Side-chain replacements in a minibinder against a YwqK family antitoxin

The target was the toxin-antitoxin system YwqK family antitoxin from Streptomyces goshikiensis.

Target sequence: MTGFVVVGSGTWFDAEGTARRPGPRPHRPEEVKATNESLMDAVEKIDVDDPDAEMDMADRLFHRGEPYTGEVVEYLGGALVNQETYVEGRPDGLSRSWYKDGTAESEGTLRRGRPTGVFREWHPNGVLKSRQVFDEAGLVLTEEERWDESGRQTKNWKLSGS

Starting minibinder: MATVEEFLEAVLRKGLEFYQRFERLVEEKEAEAGGGELSEEAWDDIEEFFLKDTRRMGKFVARNIRIQREAARRRR

Here is the predicted structure of the unmutated complex.
Amino acid sequence: MTGFVVVGSGTWFDAEGTARRPGPRPHRPEEVKATNESLMDAVEKIDVDDPDAEMDMADRLFHRGEPYTGEVVEYLGGALVNQETYVEGRPDGLSRSWYKDGTAESEGTLRRGRPTGVFREWHPNGVLKSRQVFDEAGLVLTEEERWDESGRQTKNWKLSGS
Amino acid sequence: MATVEEFLEAVLRKGLEFYQRFERLVEEKEAEAGGGELSEEAWDDIEEFFLKDTRRMGKFVARNIRIQREAARRRR
């Protein structure tokens, strides 16, 4: 569970649609974690289960009747497992997830609910699991690499002509 | 106003997102167990997640029923 990554309105899938999930490992979490905690303390933050948080059928998030700008966090058993930046009710900015023990599971950037640039996932043991590259608009997956838990590459694909 | 079909499609889409998140959690706990029995903590996490995510789904549906109901009232 911890570190589920849902991109945009949950419409983002790989070509197979039922890919194995879970997520990836990491840049060094301790380096990123320290900096990010300071920034997170400075921005508005609500729990995904906040009683005043509601979503419309177009997946726009409202908090107390207004389109939400800020961070949305999810906890499981007291552990932070997901954090996503929203702007005007849509995922926009950094998206991160963690396994329950706090090791990083996924990281990437969203723009208006769609992934942009590089999106990474890690195995629970810290080995990189996948690296996906999206075009600026988040409409086309242009590169995908996958590795097993031992670090052996199991997929290496690039979109021709990109 | 969304048609009944559009509303049901949105509910189905959110249900799929719920199922996918739940499936990921169960797979993670199974991998953690290495083919053995799930720990009590793993079962607790599965239950907590299910209850929370079901509540989120209920809120989504209820809000959108309210919106559609109000739209219908205004069309009279």

All structures and binding effects described here came from calculation rather than experiment.

1. We began with the starting minibinder as the template and made two replacements, p.Ala2Leu and p.Lys59Ile. Ala2, in the binder's opening loop, had grazed target Met57, while Lys59, in its second helix, had hydrogen-bonded to the backbone of target Asp50 and Ala53. The pair was predicted to be severely damaging, and no reliable binding arrangement emerged. Isoleucine cannot donate side-chain hydrogen bonds, which offered a likely reason, although Leu2 may have contributed.

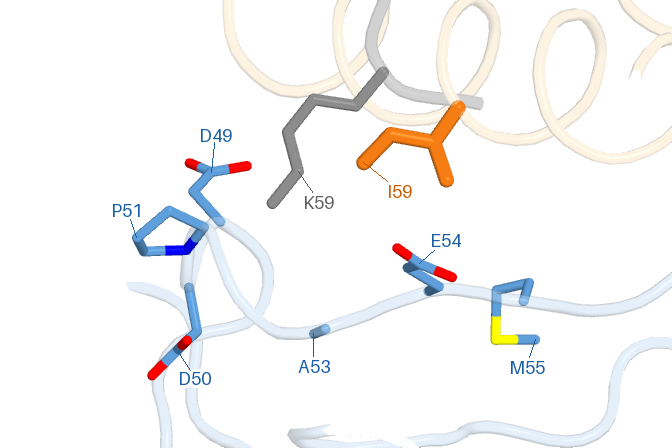
The p.Lys59Ile site near target Asp50 and Ala53, with the old side chain in gray, the new one in orange and target residues in blue. Only one of the repeated predictions is pictured each time, with dashes for its possible hydrogen bonds; the text goes by what most predictions agree on, which may be fewer bonds.

2. The next design combined p.Arg24Glu and p.Asn64Val. In the first helix, Arg24 had only brushed target Val5. In the second, Asn64 had rested against target Asp56 and Met57 and hydrogen-bonded to the backbone of Met55 and Met57. This too was predicted to be highly damaging, leaving the binder without a convincing position. Valine lacks the amide that made those bonds, and Glu24 added negative charge opposite an acidic target. Either could have been responsible.

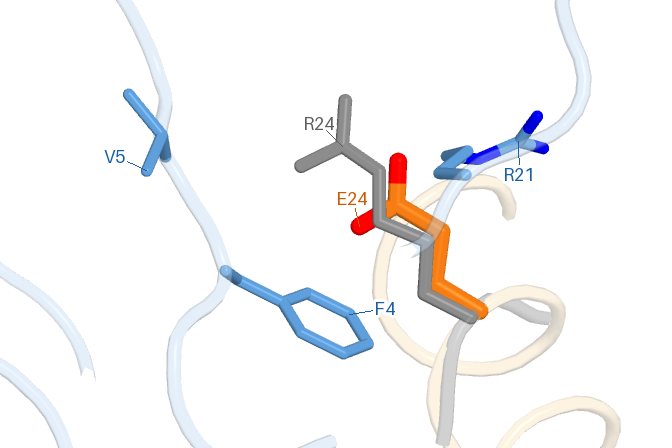
The p.Arg24Glu site, overlaid on the template's pose, with target Phe4, Val5 and Arg21.

3. We then came to a single replacement in the first helix, p.Arg13Tyr. The arginine had formed a salt bridge with target Asp59 and a hydrogen bond to the backbone of target Met57. The prediction was plainly damaging. Tyr13 found no lasting partner and the binder settled differently, suggesting that the long, positively charged side chain had helped to hold it in place.

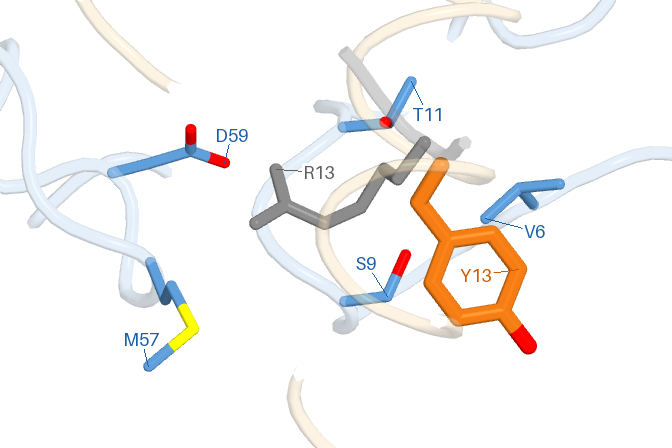
The p.Arg13Tyr site, with target residues including Met57 and Asp59.

4. Here p.Phe22Leu accompanied p.Asp45Ser. Phe22, in the first helix, had made no consistent contact with the target. Asp45, in the second, had lain against target Leu76 and Lys100 and paired with the lysine's charge. Together they were predicted to be severely damaging, and the complex could not be modelled with confidence. Neutral serine could not have kept the salt bridge, though the smaller residue at 22 might also have loosened the binder's own fold.

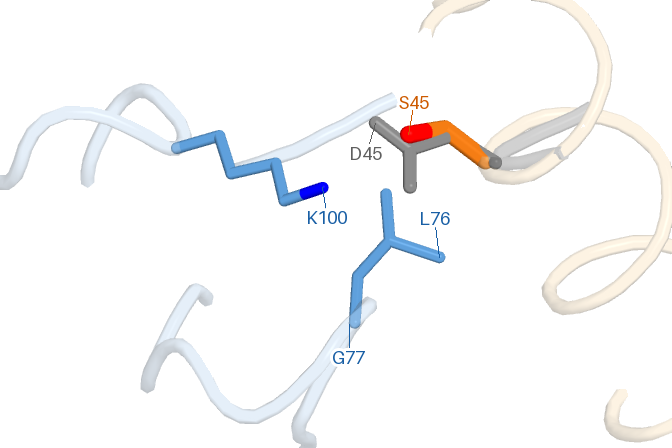
The p.Asp45Ser site, overlaid on the template's pose, with target Leu76, Gly77 and Lys100.

5. This design carried p.Gln20Asp in the first helix and p.Glu41Tyr in the second. Gln20 had no regular partner, whereas Glu41 had formed another salt bridge to target Lys100. The combination was predicted to be clearly damaging. Neither new residue engaged the target consistently. The missing charge pair was a plausible cause, but aspartate is a poor helix former and may have carried its own cost.

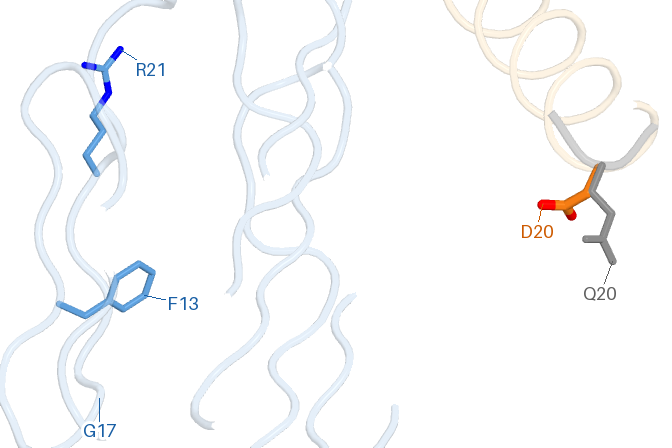
The p.Gln20Asp site, with target Phe13, Gly17 and Arg21.

6. Further along the second helix came p.Arg63Tyr. The arginine had leaned on target Glu54 and formed a salt bridge with it. This replacement was predicted to be strongly advantageous. Tyr63 lay across target Glu54, Met55 and Asp56, and a broad ring covering this stretch of strand was apparently worth more than the charge pair. Elsewhere, binder Arg24 gained a salt bridge to target Glu121, while also approaching the positive charge of target Lys129. This design became the template.

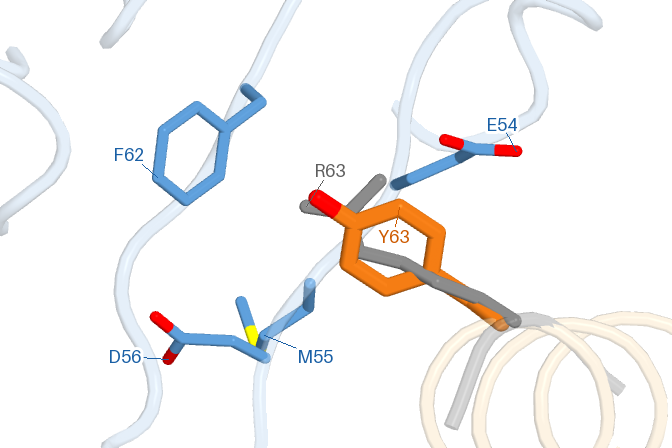
The p.Arg63Tyr site, with target Glu54, Met55, Asp56 and Phe62.

7. On that template we returned to the first helix with p.Gln20Leu, where the glutamine had no persistent contact. The replacement was predicted to be tolerated, with essentially no change. Leu20 merely skimmed target Met1, probably burying too little surface to matter, and the template kept its glutamine.

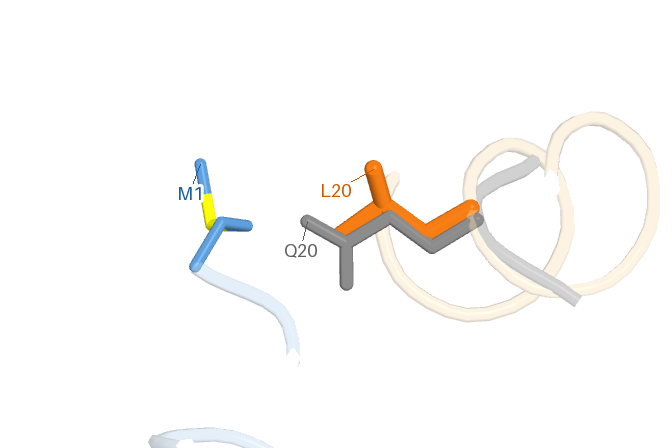
The p.Gln20Leu site, with target Met1.

8. Next were p.Glu28Arg and p.Phe49Leu, one in each helix. Glu28 had rested on target Tyr99, close to the similarly charged target Glu105, and Phe49 had pressed against target Leu76. The pair was predicted to be plainly advantageous. Arg28 stayed on Tyr99 and formed a salt bridge with Glu105, while Leu49 only lightly met target Glu74 and Leu76. Binder Lys52 gained salt bridges to target Asp49 and Glu74, and binder Asp53 drew near that same glutamate. Meanwhile, binder Arg24 left target Glu121 and Lys129, and binder Arg56 lost its bridge to target Asp49. Turning repulsion into attraction at 28 was an appealing explanation, but neither replacement was tested alone. Both were carried into the new template.

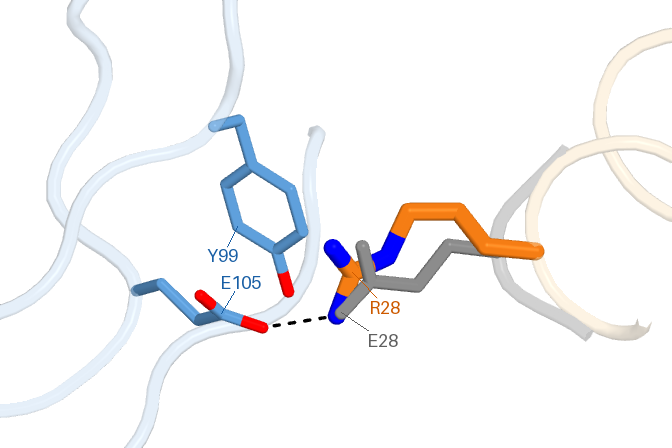
The p.Glu28Arg site, with target Tyr99 and Glu105.

9. Toward the end of the second helix, p.Ala71Glu replaced a residue that had stood clear of the target. It was predicted to be tolerated, leaving matters much as before. The glutamate also made no lasting contact, so its charge was presumably too remote to count. The template was unchanged.

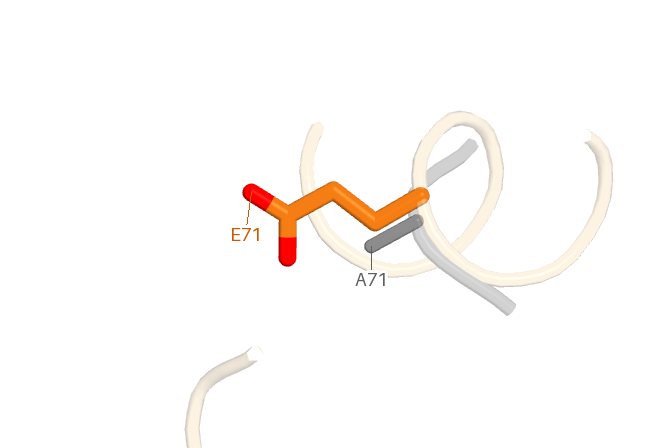
The p.Ala71Glu site, with no target residue near enough to be drawn.

10. We then paired p.Arg21Ile with p.Leu49Lys. Binder Arg21, in the first helix, had formed a salt bridge with target Glu74, and Leu49 had sat at the fringe of target Glu74 and Leu76. The predicted effect was severely damaging, with no dependable placement of the binder. Isoleucine could not supply the charge pair, and lysine put a charge beside the nonpolar Leu76. The design did not separate these possible costs.

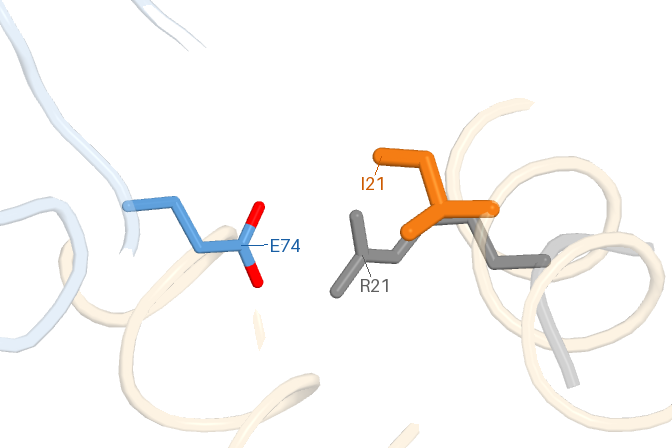
The p.Arg21Ile site, overlaid on the template's pose, with target Glu74.

11. In the middle of the second helix we examined p.Lys52Phe. The lysine had nestled against target Asp49 and Glu74, forming salt bridges with them. On its own, this replacement was predicted to be highly damaging, and no trustworthy complex resulted. A rigid, uncharged ring was probably a poor match for carboxylates that had accommodated a flexible, positive side chain.

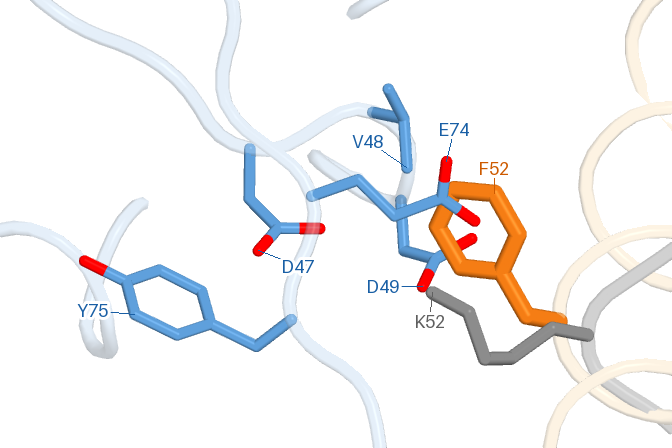
The p.Lys52Phe site, overlaid on the template's pose, with target residues including Asp49, Glu74 and Tyr75.

12. This design joined p.Arg21Lys to p.Leu51Gly. Binder Arg21 had been paired with target Glu74, while Leu51, in the second helix, had no regular contact with the target. The outcome was predicted to be severely damaging, and the binding arrangement was again uncertain. Lysine preserved the charge but not arginine's reach or hydrogen-bonding geometry. Glycine, for its part, tends to destabilize helices, so the harm could equally have arisen within the binder.

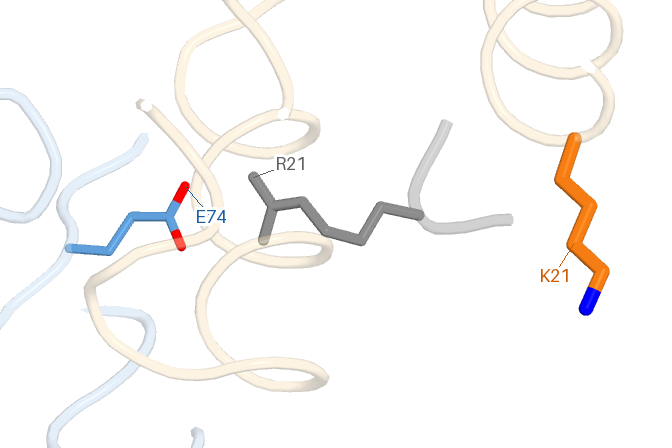
The p.Arg21Lys site, overlaid on the template's pose, with target Glu74.

13. We revisited p.Arg13Tyr, now with p.Leu49Trp. Arg13 had held target Asp59 and the Met57 backbone, and Leu49 had grazed target Glu74 and Leu76. This combination was predicted to be plainly damaging. Trp49 hydrogen-bonded to Glu74, but Tyr13 again went unpartnered and the binder moved. Binder Arg28, Ala31 and Glu32 came to rest on target Glu105, Pro124 and Tyr99, respectively, while binder Ala2, Arg21 and Leu25 let go of target Met57, Glu74 and Leu76. The resemblance to design 3 pointed toward position 13, leaving the tryptophan's own effect unresolved.

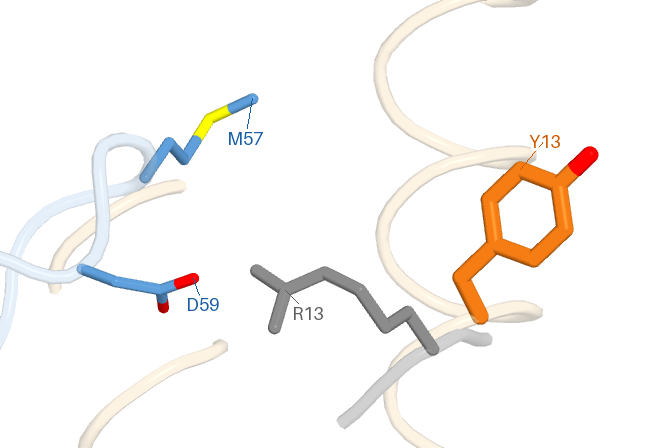
The p.Arg13Tyr site, with target Met57 and Asp59.

14. Early in the first helix, p.Phe7Tyr added a hydroxyl to a ring that had lain against target Met57. The replacement was predicted to be clearly damaging. Tyr7 still met Met57. Farther away, binder Arg56 left target Val48 and bridged to target Asp49 and Glu74, while binder Lys52 and Asp53 lost their interactions with Glu74. These contacts did not readily explain the result, although a polar group may have been unwelcome in the nonpolar cluster around the methionine.

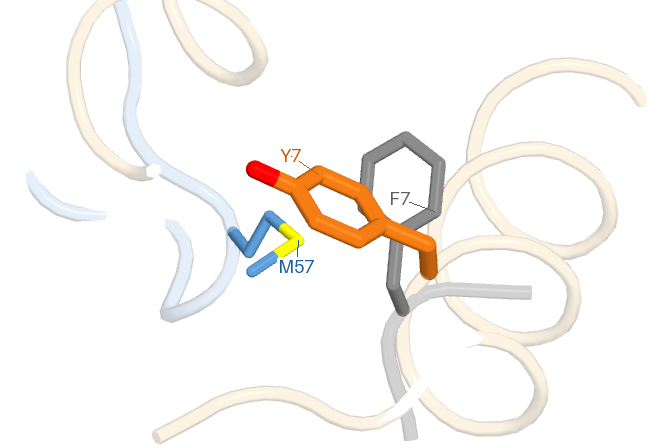
The p.Phe7Tyr site, with target Met57.

15. Then came p.Lys14Leu with p.Glu41Trp. Lys14, in the first helix, had formed a salt bridge with target Asp59, and Glu41 had done so with target Lys100. Their joint replacement was predicted to be severely damaging, with no credible docking of the binder. Removing charge pairs at opposite ends of the interface was the likely cause. The result echoed design 5, but neither design isolated an aromatic residue at 41.

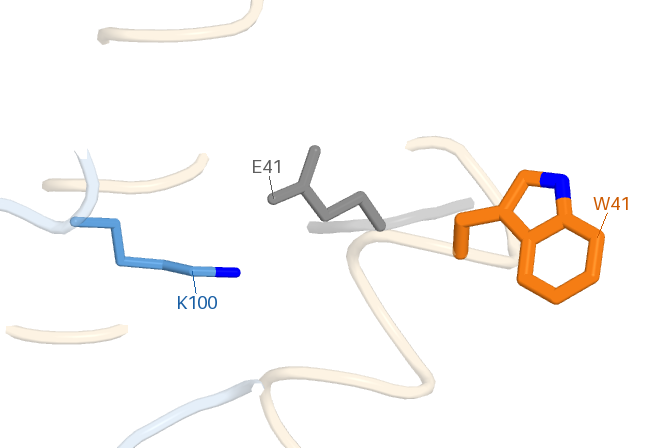
The p.Glu41Trp site, overlaid on the template's pose, with target Lys100.

16. In the second helix, p.Glu48Asn replaced a glutamate that had lain along target Leu76 and hydrogen-bonded to the backbone of target Gly77. This single replacement was predicted to be highly damaging, and the binder could no longer be placed reliably. Shorter and uncharged, asparagine probably could not both cover the leucine and reach the backbone beyond it.

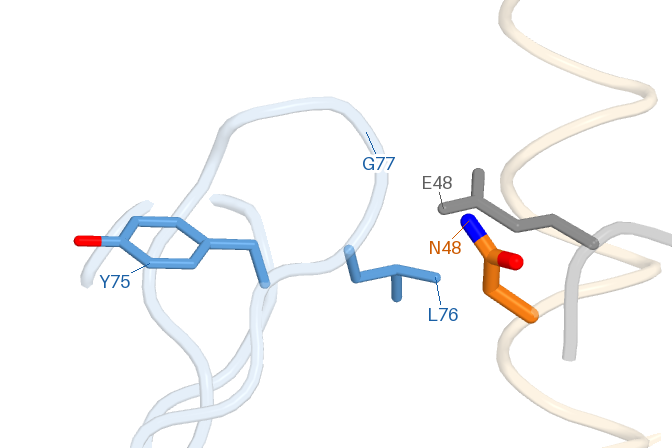
The p.Glu48Asn site, with target Tyr75, Leu76 and Gly77.

17. In the first helix, p.Lys29Tyr removed a positive charge that had sat close to another, target Lys100. It was predicted to be tolerated, with no appreciable gain. Tyr29 made only glancing contact with Lys100, suggesting that the repulsion had cost little. Binder Arg56 took over the salt bridges to target Asp49 and Glu74 from binder Lys52, and binder Asp53 no longer lay near Glu74. The template was retained.

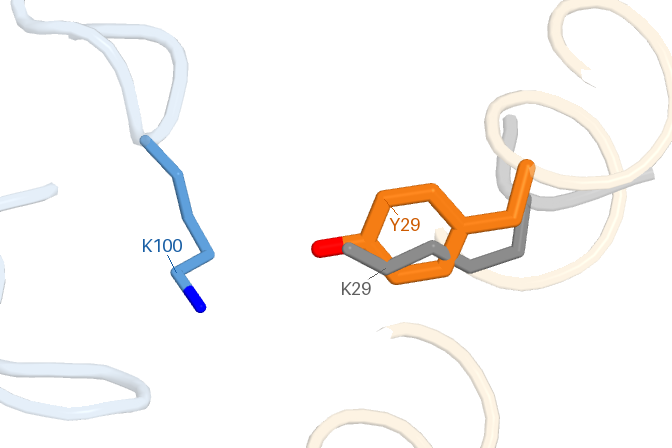
The p.Lys29Tyr site, with target Lys100.

The best design overall was therefore design 8, carrying p.Glu28Arg, p.Phe49Leu and p.Arg63Tyr. Its interface was modelled with confidence, and it was predicted to be a large improvement on the starting minibinder.

Final sequence: MATVEEFLEAVLRKGLEFYQRFERLVERKEAEAGGGELSEEAWDDIEELFLKDTRRMGKFVAYNIRIQREAARRRR

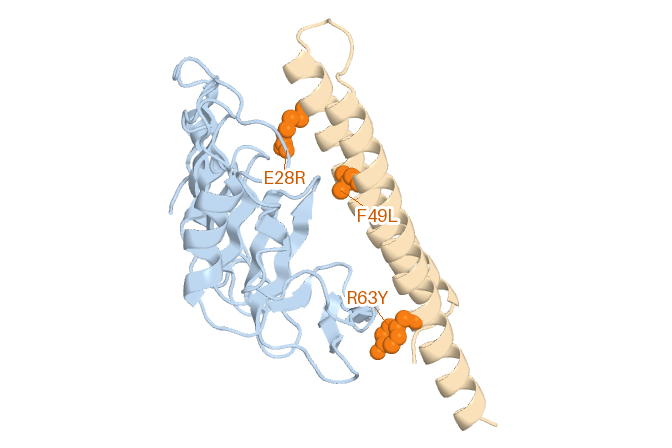
The whole final complex, with the target in pale blue, the binder in pale orange and the side chains that differed from the start as orange spheres.

What, then, did the predictions favor for this target? Along the strand from target Glu54 to Asp56, they favored tyrosine over arginine at binder position 63, the clearest single gain. Around target Met57 and Asp59, they favored nonpolar phenylalanine at 7 and arginine at 13, with tyrosine best avoided at both. Binder Ala10 and Phe60 completed the nonpolar cluster there but were never varied. Near target Asp49 and Glu74, the preference was for flexible, positive lysine at 52 over an aromatic ring. At target Leu76 and Gly77, it was for glutamate at 48 over the shorter asparagine.

Other preferences rested on paired replacements and were less certain. The predictions favored positive residues at binder positions 14, 21 and 28, facing target Asp59, Glu74 and Glu105, and acidic residues at 41 and 45, facing target Lys100. They also supported keeping binder Lys59 and Asn64 for their hydrogen bonds to the target's backbone. Leucine served at 49, and there was some freedom at 20, 29 and 71. Apart from position 63, the predictions argued against trading a charge pair or backbone hydrogen bond for a nonpolar or aromatic side chain, and they counselled caution with glycine inside a helix.